# A minibinder on the strands of an ATP synthase epsilon subunit

The starting design is an 86-residue helical minibinder that lays its second and third helices across the strands of its target, the F0F1 ATP synthase epsilon subunit from an Alphaproteobacteria bacterium. All structures and binding effects here are computed, and none is measured.

Target sequence: MTKLQFELVSPEGSVLSAQVDSVRVPSSEGEFGALARHSPLMAIIATARDADSPVILEVSNDGTISQYQIEGGFVDVTPLSVSVLATQITKL

Starting binder: MEEILEEFKEVLREMKENKNDGPATFVKMKSKLVSIFSRLVRNKKPSNHPYKVPVSEKNVKKLMEELEKIVEKIIEVLERKLEEEQ

The predicted pose of the binder on its target:
């Protein structure tokens, strides 16, 4: 199974840099899953409409799901990597 | 980090100067932001593949405004971080 390089970054620094199985990205155009071999894509991260609808990024690795609440940013996807820059990141 | 902050500020100025431009300007600004972002993560530049999601004129102004807000917030966080290190 091909892993993909995932970078989760805030302006303050890197929060996570790891090889993972997949990432579910909450883009402004809808939520999508990124796996290895995903077509190149740039997207804007969704903005929460209120406190009851947080924007959640999910990372799946070896059967383990990690969740991060994120605020505003953008994502760059390539066939082997996903990089997310968000203005605020909180691991749940 | 001071270099990265200045680059984000330059893009924000350019976005404000070109706020009435069409979809091509939005794509250009987004590409510049991704380039700056790529240096933060030590990865190579985004793919050269030219595939882009189509963007209508109705959406471009709204998307550009959302992007400006994101950049302004990034700048604010970077400035705060620099002040805390003093």
């Amino acid at each position: 199974m091909t892993k993909l390089q995932f970078e989760l970054v805030s302006p303050e620094g890197s929060v996570l840099s790891a090889q993972v199985d997949s990432v579910r990205v909450p883009s402004s155009e809808g939520e999508f899953g990124a796996l290895a071999r995903h077509s190149p894509l740039m997207a804007i991260i969704a903005t929460a409409r209120d406190a009851d609808s947080p924007v959640i990024l999910e990372v799946s690795n070896d059967g383990t799901i990690s969740q991060y609440q994120i605020e505003g940013g953008f994502v760059d996807v390539t066939p082997l990597s996903v990089s997310v820059l968000a203005t605020q990141i909180t691991k749940l | 980090m001071e270099e990265i902050l200045e680059e984000f500020k330059e893009v924000l100025r350019e976005m404000k100067e070109n706020k009435n431009d069409g979809p091509a300007t939005f794509v250009k600004m987004k590409s510049k932001l991704v380039s700056i972002f790529s240096r933060l993560v030590r990865n190579k530049k985004p793919s050269n593949h030219p595939y882009k999601v189509p963007v209508s004129e109705k959406n471009v102004k709204k998307l550009m405004e959302e992007l400006e807000k994101i950049v302004e917030k990034i700048i604010e966080v970077l400035e705060r971080k620099l002040e805390e290190e003093q």

The binder's helix 2 covers target residues M42, F74, V9 and L85, while helix 3 runs from the target's I44 past G73 to P11 and E12. A long loop joins these helices. Mutations are always in the binder, and the contact partners named are the target's. Each step modifies the template, the best design so far.

## The connecting loop and the helices beside it

Step 1 is K52→F, at a loop lysine with no lasting target contact. The predicted effect on affinity is negligible, and the template stays. The phenylalanine finds no partner either, so its hydrophobic surface probably goes unused.

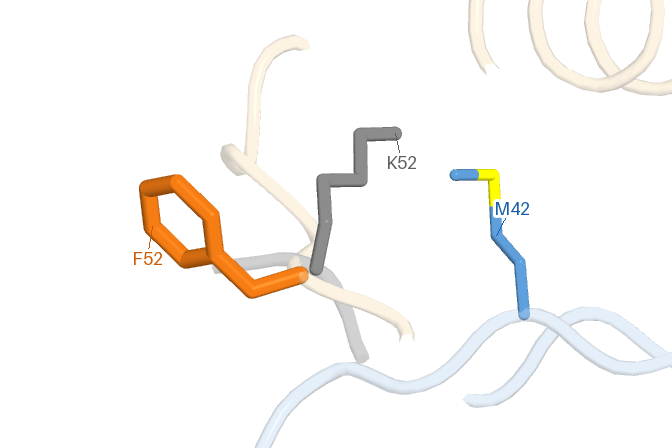
K52→F near the target's M42, with the old side chain gray, the new one orange and target residues blue. Throughout, dashed lines are the polar contacts of just the one model drawn; the description keeps to bonds found in a majority of the models.

Step 2 is P46→I + Y51→D + I70→V. P46 has no stable partner, Y51 grazes P40, and I70 rests on G72 and G73. This combination pushes predicted binding upward and becomes the template. I46 reaches V9 and L85, D51 sits free, and V70 keeps G73. The pose shifts, and the binder's K30 trades a hydrogen bond to the M42 backbone for packing on F74 and a salt bridge with D76. The added hydrophobic cover may help, but no mutation can be credited alone.

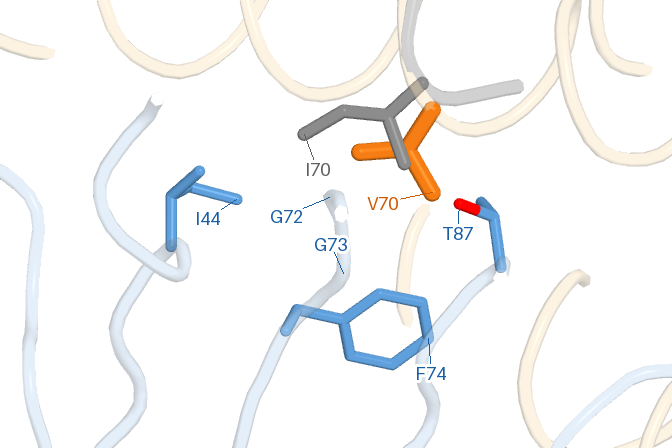
I70→V beside the target's G72, G73 and F74.

Step 3, V53→F, enlarges a loop residue touching M42. It likely leaves complex formation about unchanged and is not kept. F53 spreads over P40, L41, M42 and D76, so wider contact does not guarantee a gain.

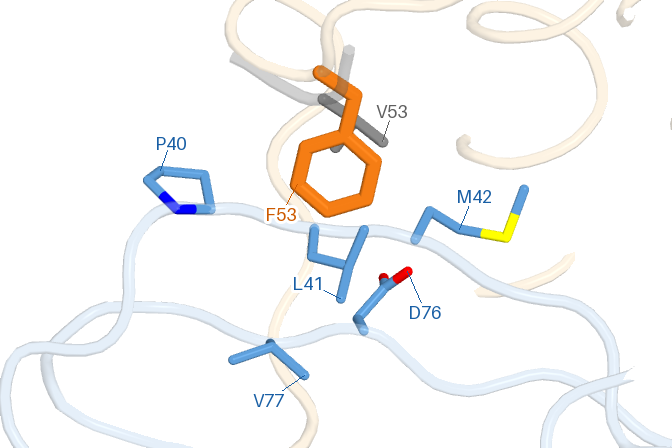
V53→F with the target's P40, L41, M42 and D76.

Step 4 is D51→Y + P54→L + N59→H + V70→I, including two reversions. D51 has no partner, P54 and N59 only brush P40 and E29, and V70 lies on G73. This variant is predicted to bind better and becomes the template. Y51, L54 and H59 make no sustained contact, while I70 touches G73 and F74, and the binder's L33 regains F74. Fuller burial of that aromatic ring is a plausible reason, though contacts with the target's S28 and I44 are lost.

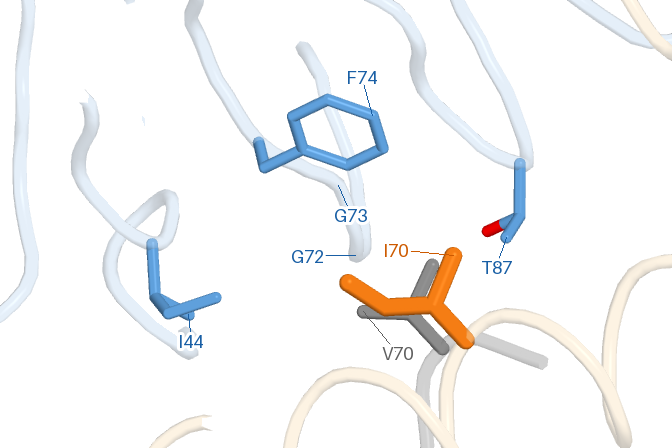
V70→I beside the target's G73 and F74.

Step 5, V41→I, lengthens a helix 2 residue lying against V9 and G13. Engagement with the target likely remains steady, so valine stays. I41 additionally reaches P11, suggesting room for a methyl group but little reward for it.

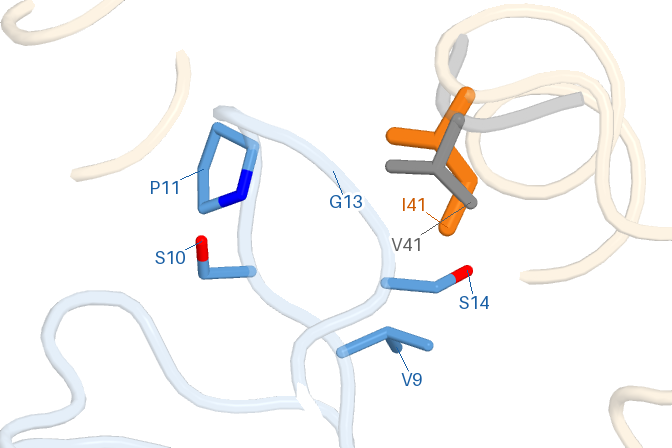
V41→I with the target's V9, P11 and G13.

Step 6 is K30→P + H49→Y. K30 lies across M42 and F74 and pairs with D76, while H49 touches T78. The variant is predicted to bind far less strongly than the template and is dropped. P30 retains only M42, Y49 meets P40, T78 and P79, and the binder's S47 loses its hydrogen bonds to S83. Proline removes the salt bridge and tends to disrupt helices, but either mutation could be responsible.

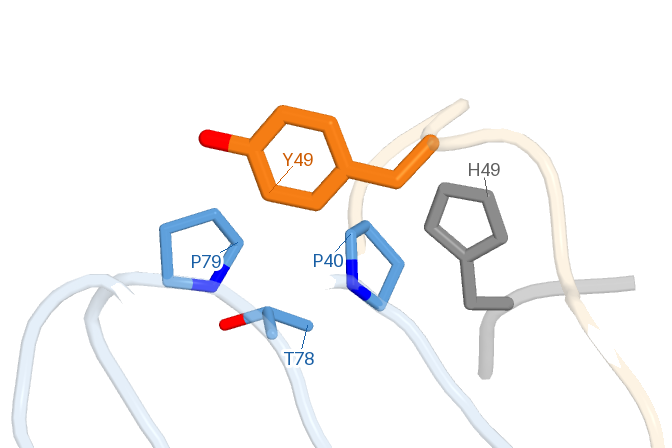
H49→Y near the target's P40, T78 and P79, with the old binder laid onto the new pose.

## The hydrophobic face and its polar rim

Step 7 is F37→Y + L40→A + L67→I. F37 nestles among V9, S10, P11 and L85, L40 touches P11, and L67 covers M42 and F74. The expected effect on affinity is severely detrimental, and the template stays. The variant cannot be placed reliably on the target, perhaps because several nonpolar contacts are disturbed together.

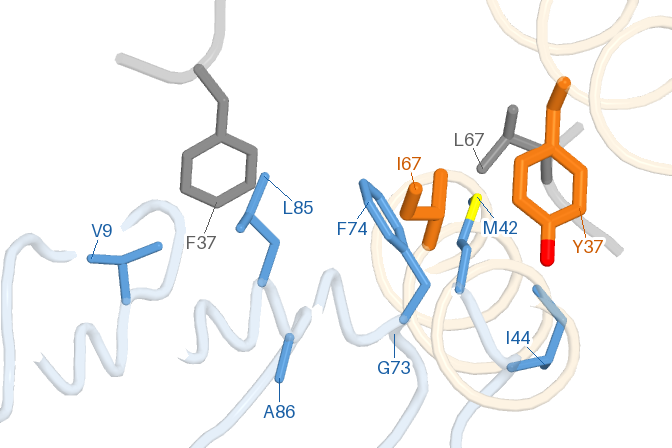
F37→Y + L67→I, laid onto the earlier pose near the target's V9, M42, F74 and L85.

Step 8 is F37→Y + K45→S + K52→E + L63→A. Besides F37 in its hydrophobic site, this changes K45 against E7, the free K52, and L63 on I44. The set pushes predicted binding downward and is discarded. Y37 keeps the old contacts and hydrogen-bonds to the S10 backbone, S45 still touches E7, and E52 stays free. A63 scarcely reaches I44, and the binder's N43 loses its bond to S14. The new hydrogen bond apparently cannot offset the costs.

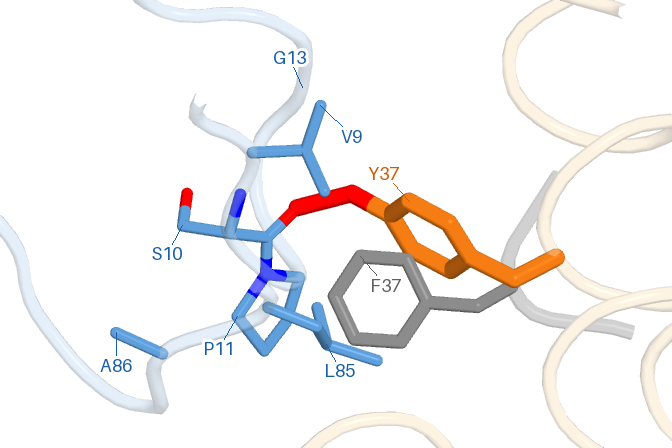
F37→Y among the target's V9, S10, P11 and L85.

Step 9 is F37→I + I70→D + L78→Y, altering the contacts of F37, the cover I70 gives G73 and F74, and the faint touch of L78 on P11. It likely disfavors complex formation strongly and is rejected. No dependable binding arrangement emerges. Burying aspartate against a nonpolar surface could be costly, as could losing the ring at 37.

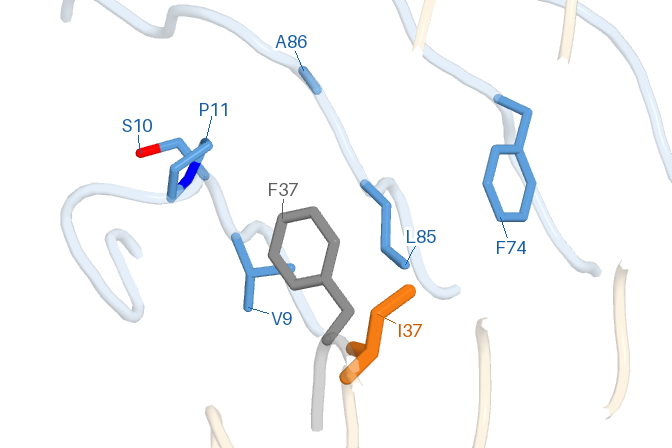
F37→I, laid onto the earlier pose near the target's V9, P11 and L85.

Step 10, L67→K, changes only the leucine over M42 and F74. This variant is predicted to bind much worse, so leucine stays. Its placement becomes uncertain, probably because lysine must shed water to enter this greasy patch, where neither residue can balance its charge.

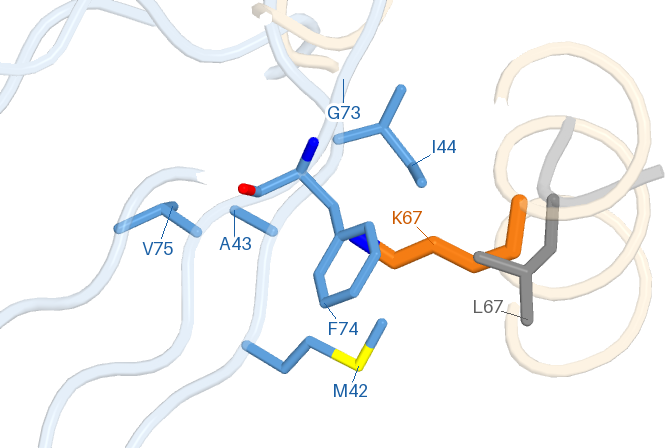
L67→K, laid onto the earlier pose near the target's M42, I44 and F74.

Step 11 is N43→L + I74→V. N43 hydrogen-bonds to E7 and S14, and I74 leans on P11. Engagement likely fades sharply, and the pair is dropped. The model finds no convincing complex. Leucine cannot make those hydrogen bonds and valine has less reach, so either loss may matter.

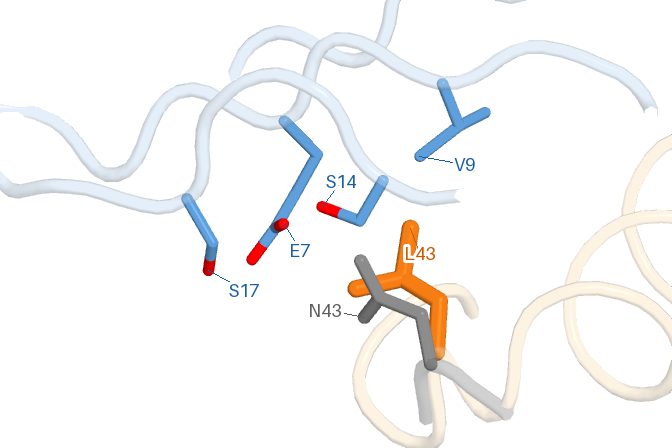
N43→L near the target's E7 and S14.

Step 12 is F37→Y + K45→R + L67→F + L78→I. The old residues touch, respectively, the site around V9 and L85, E7, the M42 and F74 patch, and just the edge of P11. The variant is predicted to bind less strongly and is not kept. Y37 hydrogen-bonds to the A86 backbone, R45 forms a salt bridge with E7 and a hydrogen bond to S17, F67 adds I44, and I78 loses touch. These mostly richer contacts do not explain the decline.

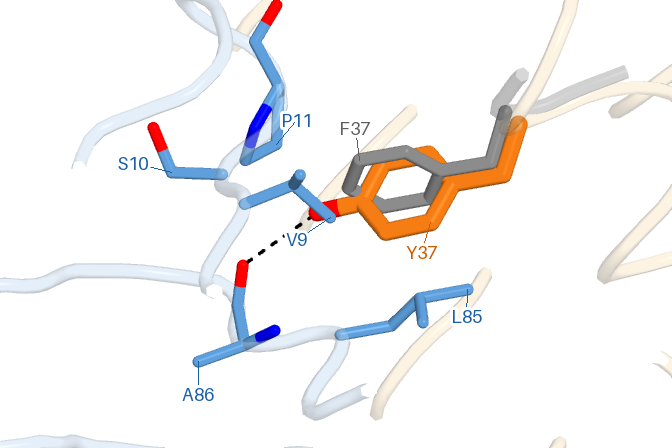
F37→Y with the target's V9, P11, L85 and A86.

## Around the target's V9, P11 and T78

Step 13 is I46→Y + V77→I, where I46 now touches V9 and V77 touches P11. The predicted effect on affinity is beneficial, making this the template. Y46 spans V9, S83 and L85, and I77 adds T87. The binder's H49 gains D76 and its Y51 gains T78 and P79, although S47 gives up its bonds to S83. The larger side chains may fill the interface edges better, with their separate shares unknown.

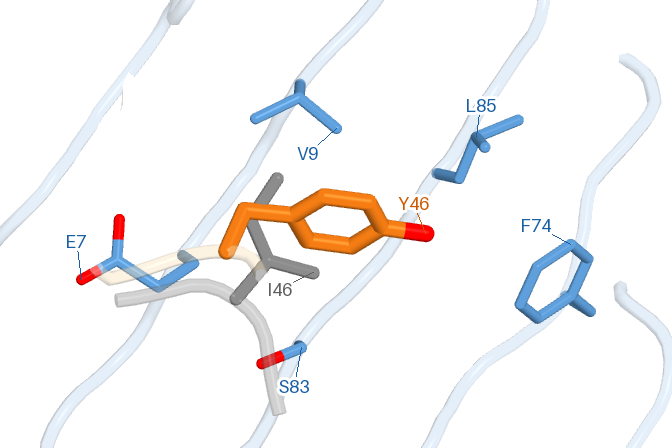
I46→Y with the target's V9, S83 and L85.

Step 14 makes F37→Y alone, at the ring lying among V9, S10, P11 and L85. It pushes predicted binding steeply downward, so phenylalanine stays. No trustworthy pose results. The hydroxyl probably fits this snug site poorly: even when it found a backbone partner, in steps 8 and 12, the variants fell short.

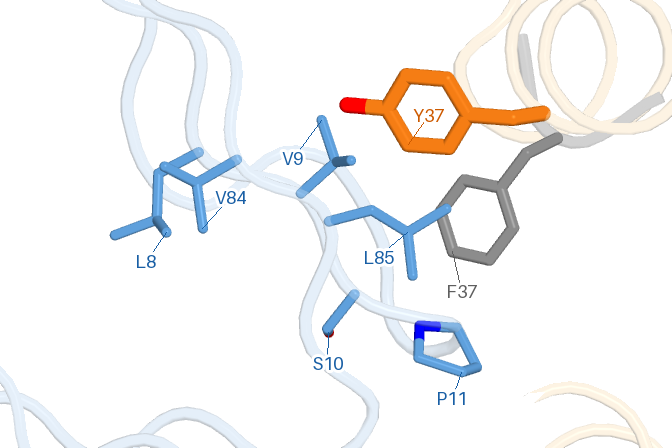
F37→Y, laid onto the earlier pose near the target's V9, S10, P11 and L85.

Step 15, F37→L, puts an aliphatic side chain in the same site. It likely disfavors complex formation heavily and is discarded. The binder shifts, L37 lands on F74 and S83, and the binder's K30 loses its salt bridge with D76. Hydrophobicity alone seems insufficient, and the ring's size and flatness may matter too.

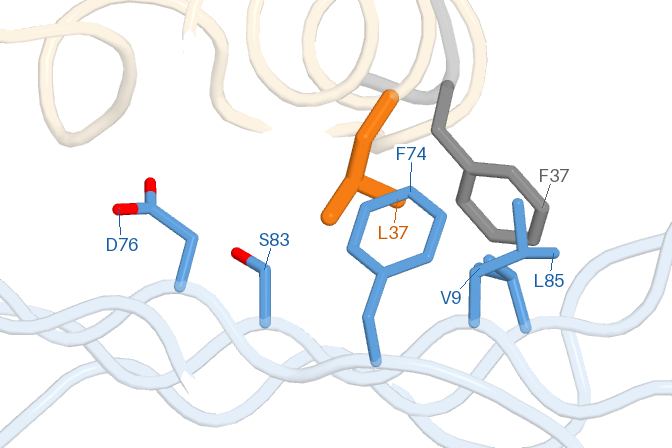
F37→L near the target's F74, S83 and L85, with the old binder laid onto the new pose.

## The loop and helix 2

Step 16, S56→K, changes a loop serine with no persistent target contact. The variant is predicted to bind better and becomes the template. K56 has no steady partner either, so contacts do not explain the gain. An effect on loop shape or overall charge is possible.

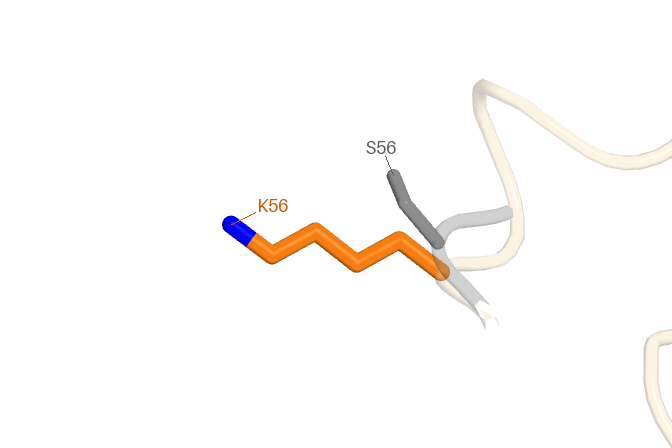
S56→K, with no target residue close enough to be drawn.

Step 17 is F37→L + V41→I, changing the ring in its usual site and the valine on V9 and G13. Engagement likely fades greatly, and the template stays. L37 holds only L85, I41 adds P11, and the binder's K81 loses its salt bridge with E12. Given steps 5 and 15, the missing ring is the likelier cause.

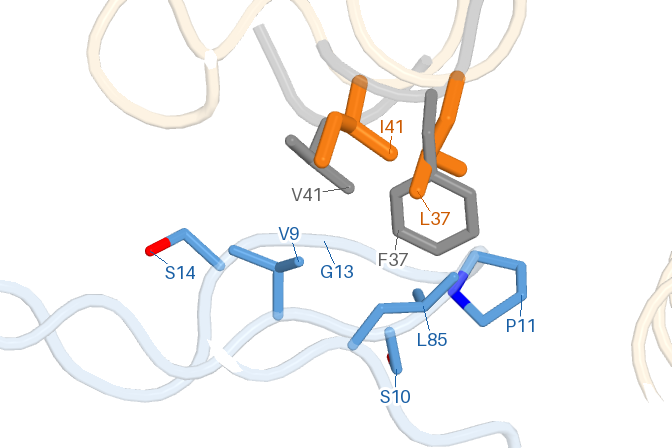
F37→L + V41→I with the target's V9, P11, G13 and L85.

Step 18, H49→Y, replaces the histidine now resting on D76 and T78. The variant is predicted to bind far less strongly and is rejected. Y49 lies on P40, T78 and P79, as in step 6, while the binder's Y51 loses T78 and P79 and its V53 loses P40. The bigger ring may displace its own loop neighbors.

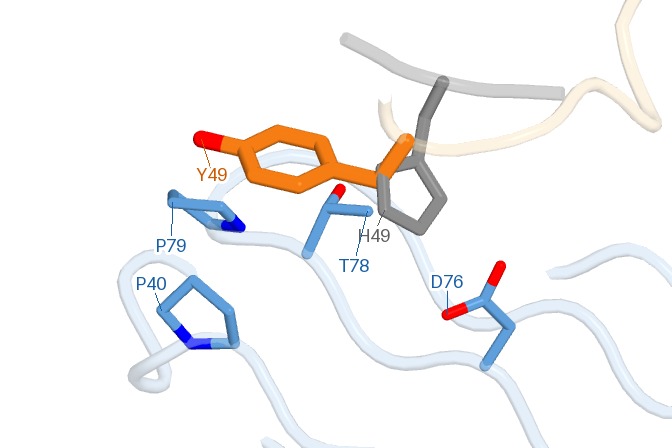
H49→Y with the target's P40, D76, T78 and P79.

Step 19 is F37→L + H49→Y + K52→R. F37 and H49 start from the contacts just described, and K52 skims P40. The expected effect on affinity is strongly detrimental, and the template stays. L37 keeps only L85, Y49 again takes P79 from the binder's Y51, and R52 finds no partner. The first two mutations each hurt alone and probably account for this.

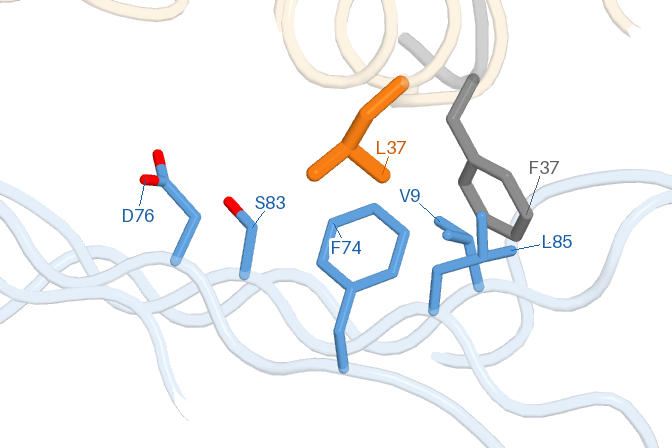
F37→L near the target's V9, F74 and L85, with the old binder laid onto the new pose.

## The whole interface

The best design is the template from step 16, with a confidently modelled interface and far better predicted binding than the start. Its net changes are P46→Y + P54→L + S56→K + N59→H + V77→I.

Final binder: MEEILEEFKEVLREMKENKNDGPATFVKMKSKLVSIFSRLVRNKKYSNHPYKVLVKEKHVKKLMEELEKIVEKIIEILERKLEEEQ

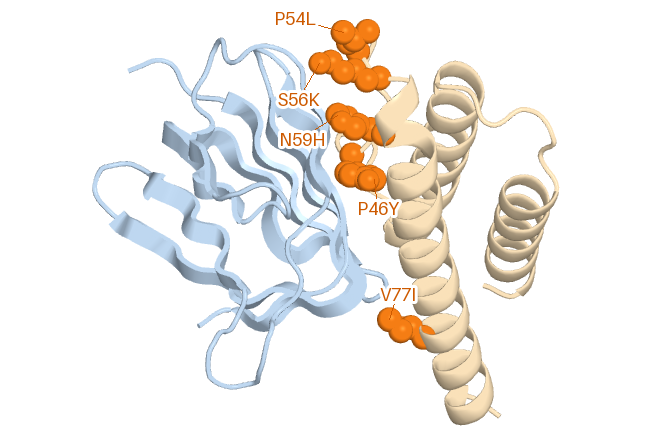
The final complex, with the target pale blue, the binder pale orange and the changed side chains as orange spheres.

The predictions favor a hydrophobic center. The clearest preferences are phenylalanine at binder position 37, against the target's V9, S10, P11 and L85, and a nonpolar side chain such as leucine at 67, by F74. Isoleucine at 70 and 77 and tyrosine at 46 extend this surface, though each was tested only alongside other changes.

At the rim, the predictions favor the compact H49 by the target's D76 and T78 and, without a contact to explain it, lysine at 56. The best design also pairs binder K30 with target D76, binder K81 with target E12, and binder N43 with target E7 and S14, although none of these was tested alone.

The predictions argue against tyrosine or leucine at 37, lysine at 67 and tyrosine at 49, and less directly against proline at 30 and aspartate at 70. Extra bulk at 41, 52 or 53 brings no predicted gain by itself.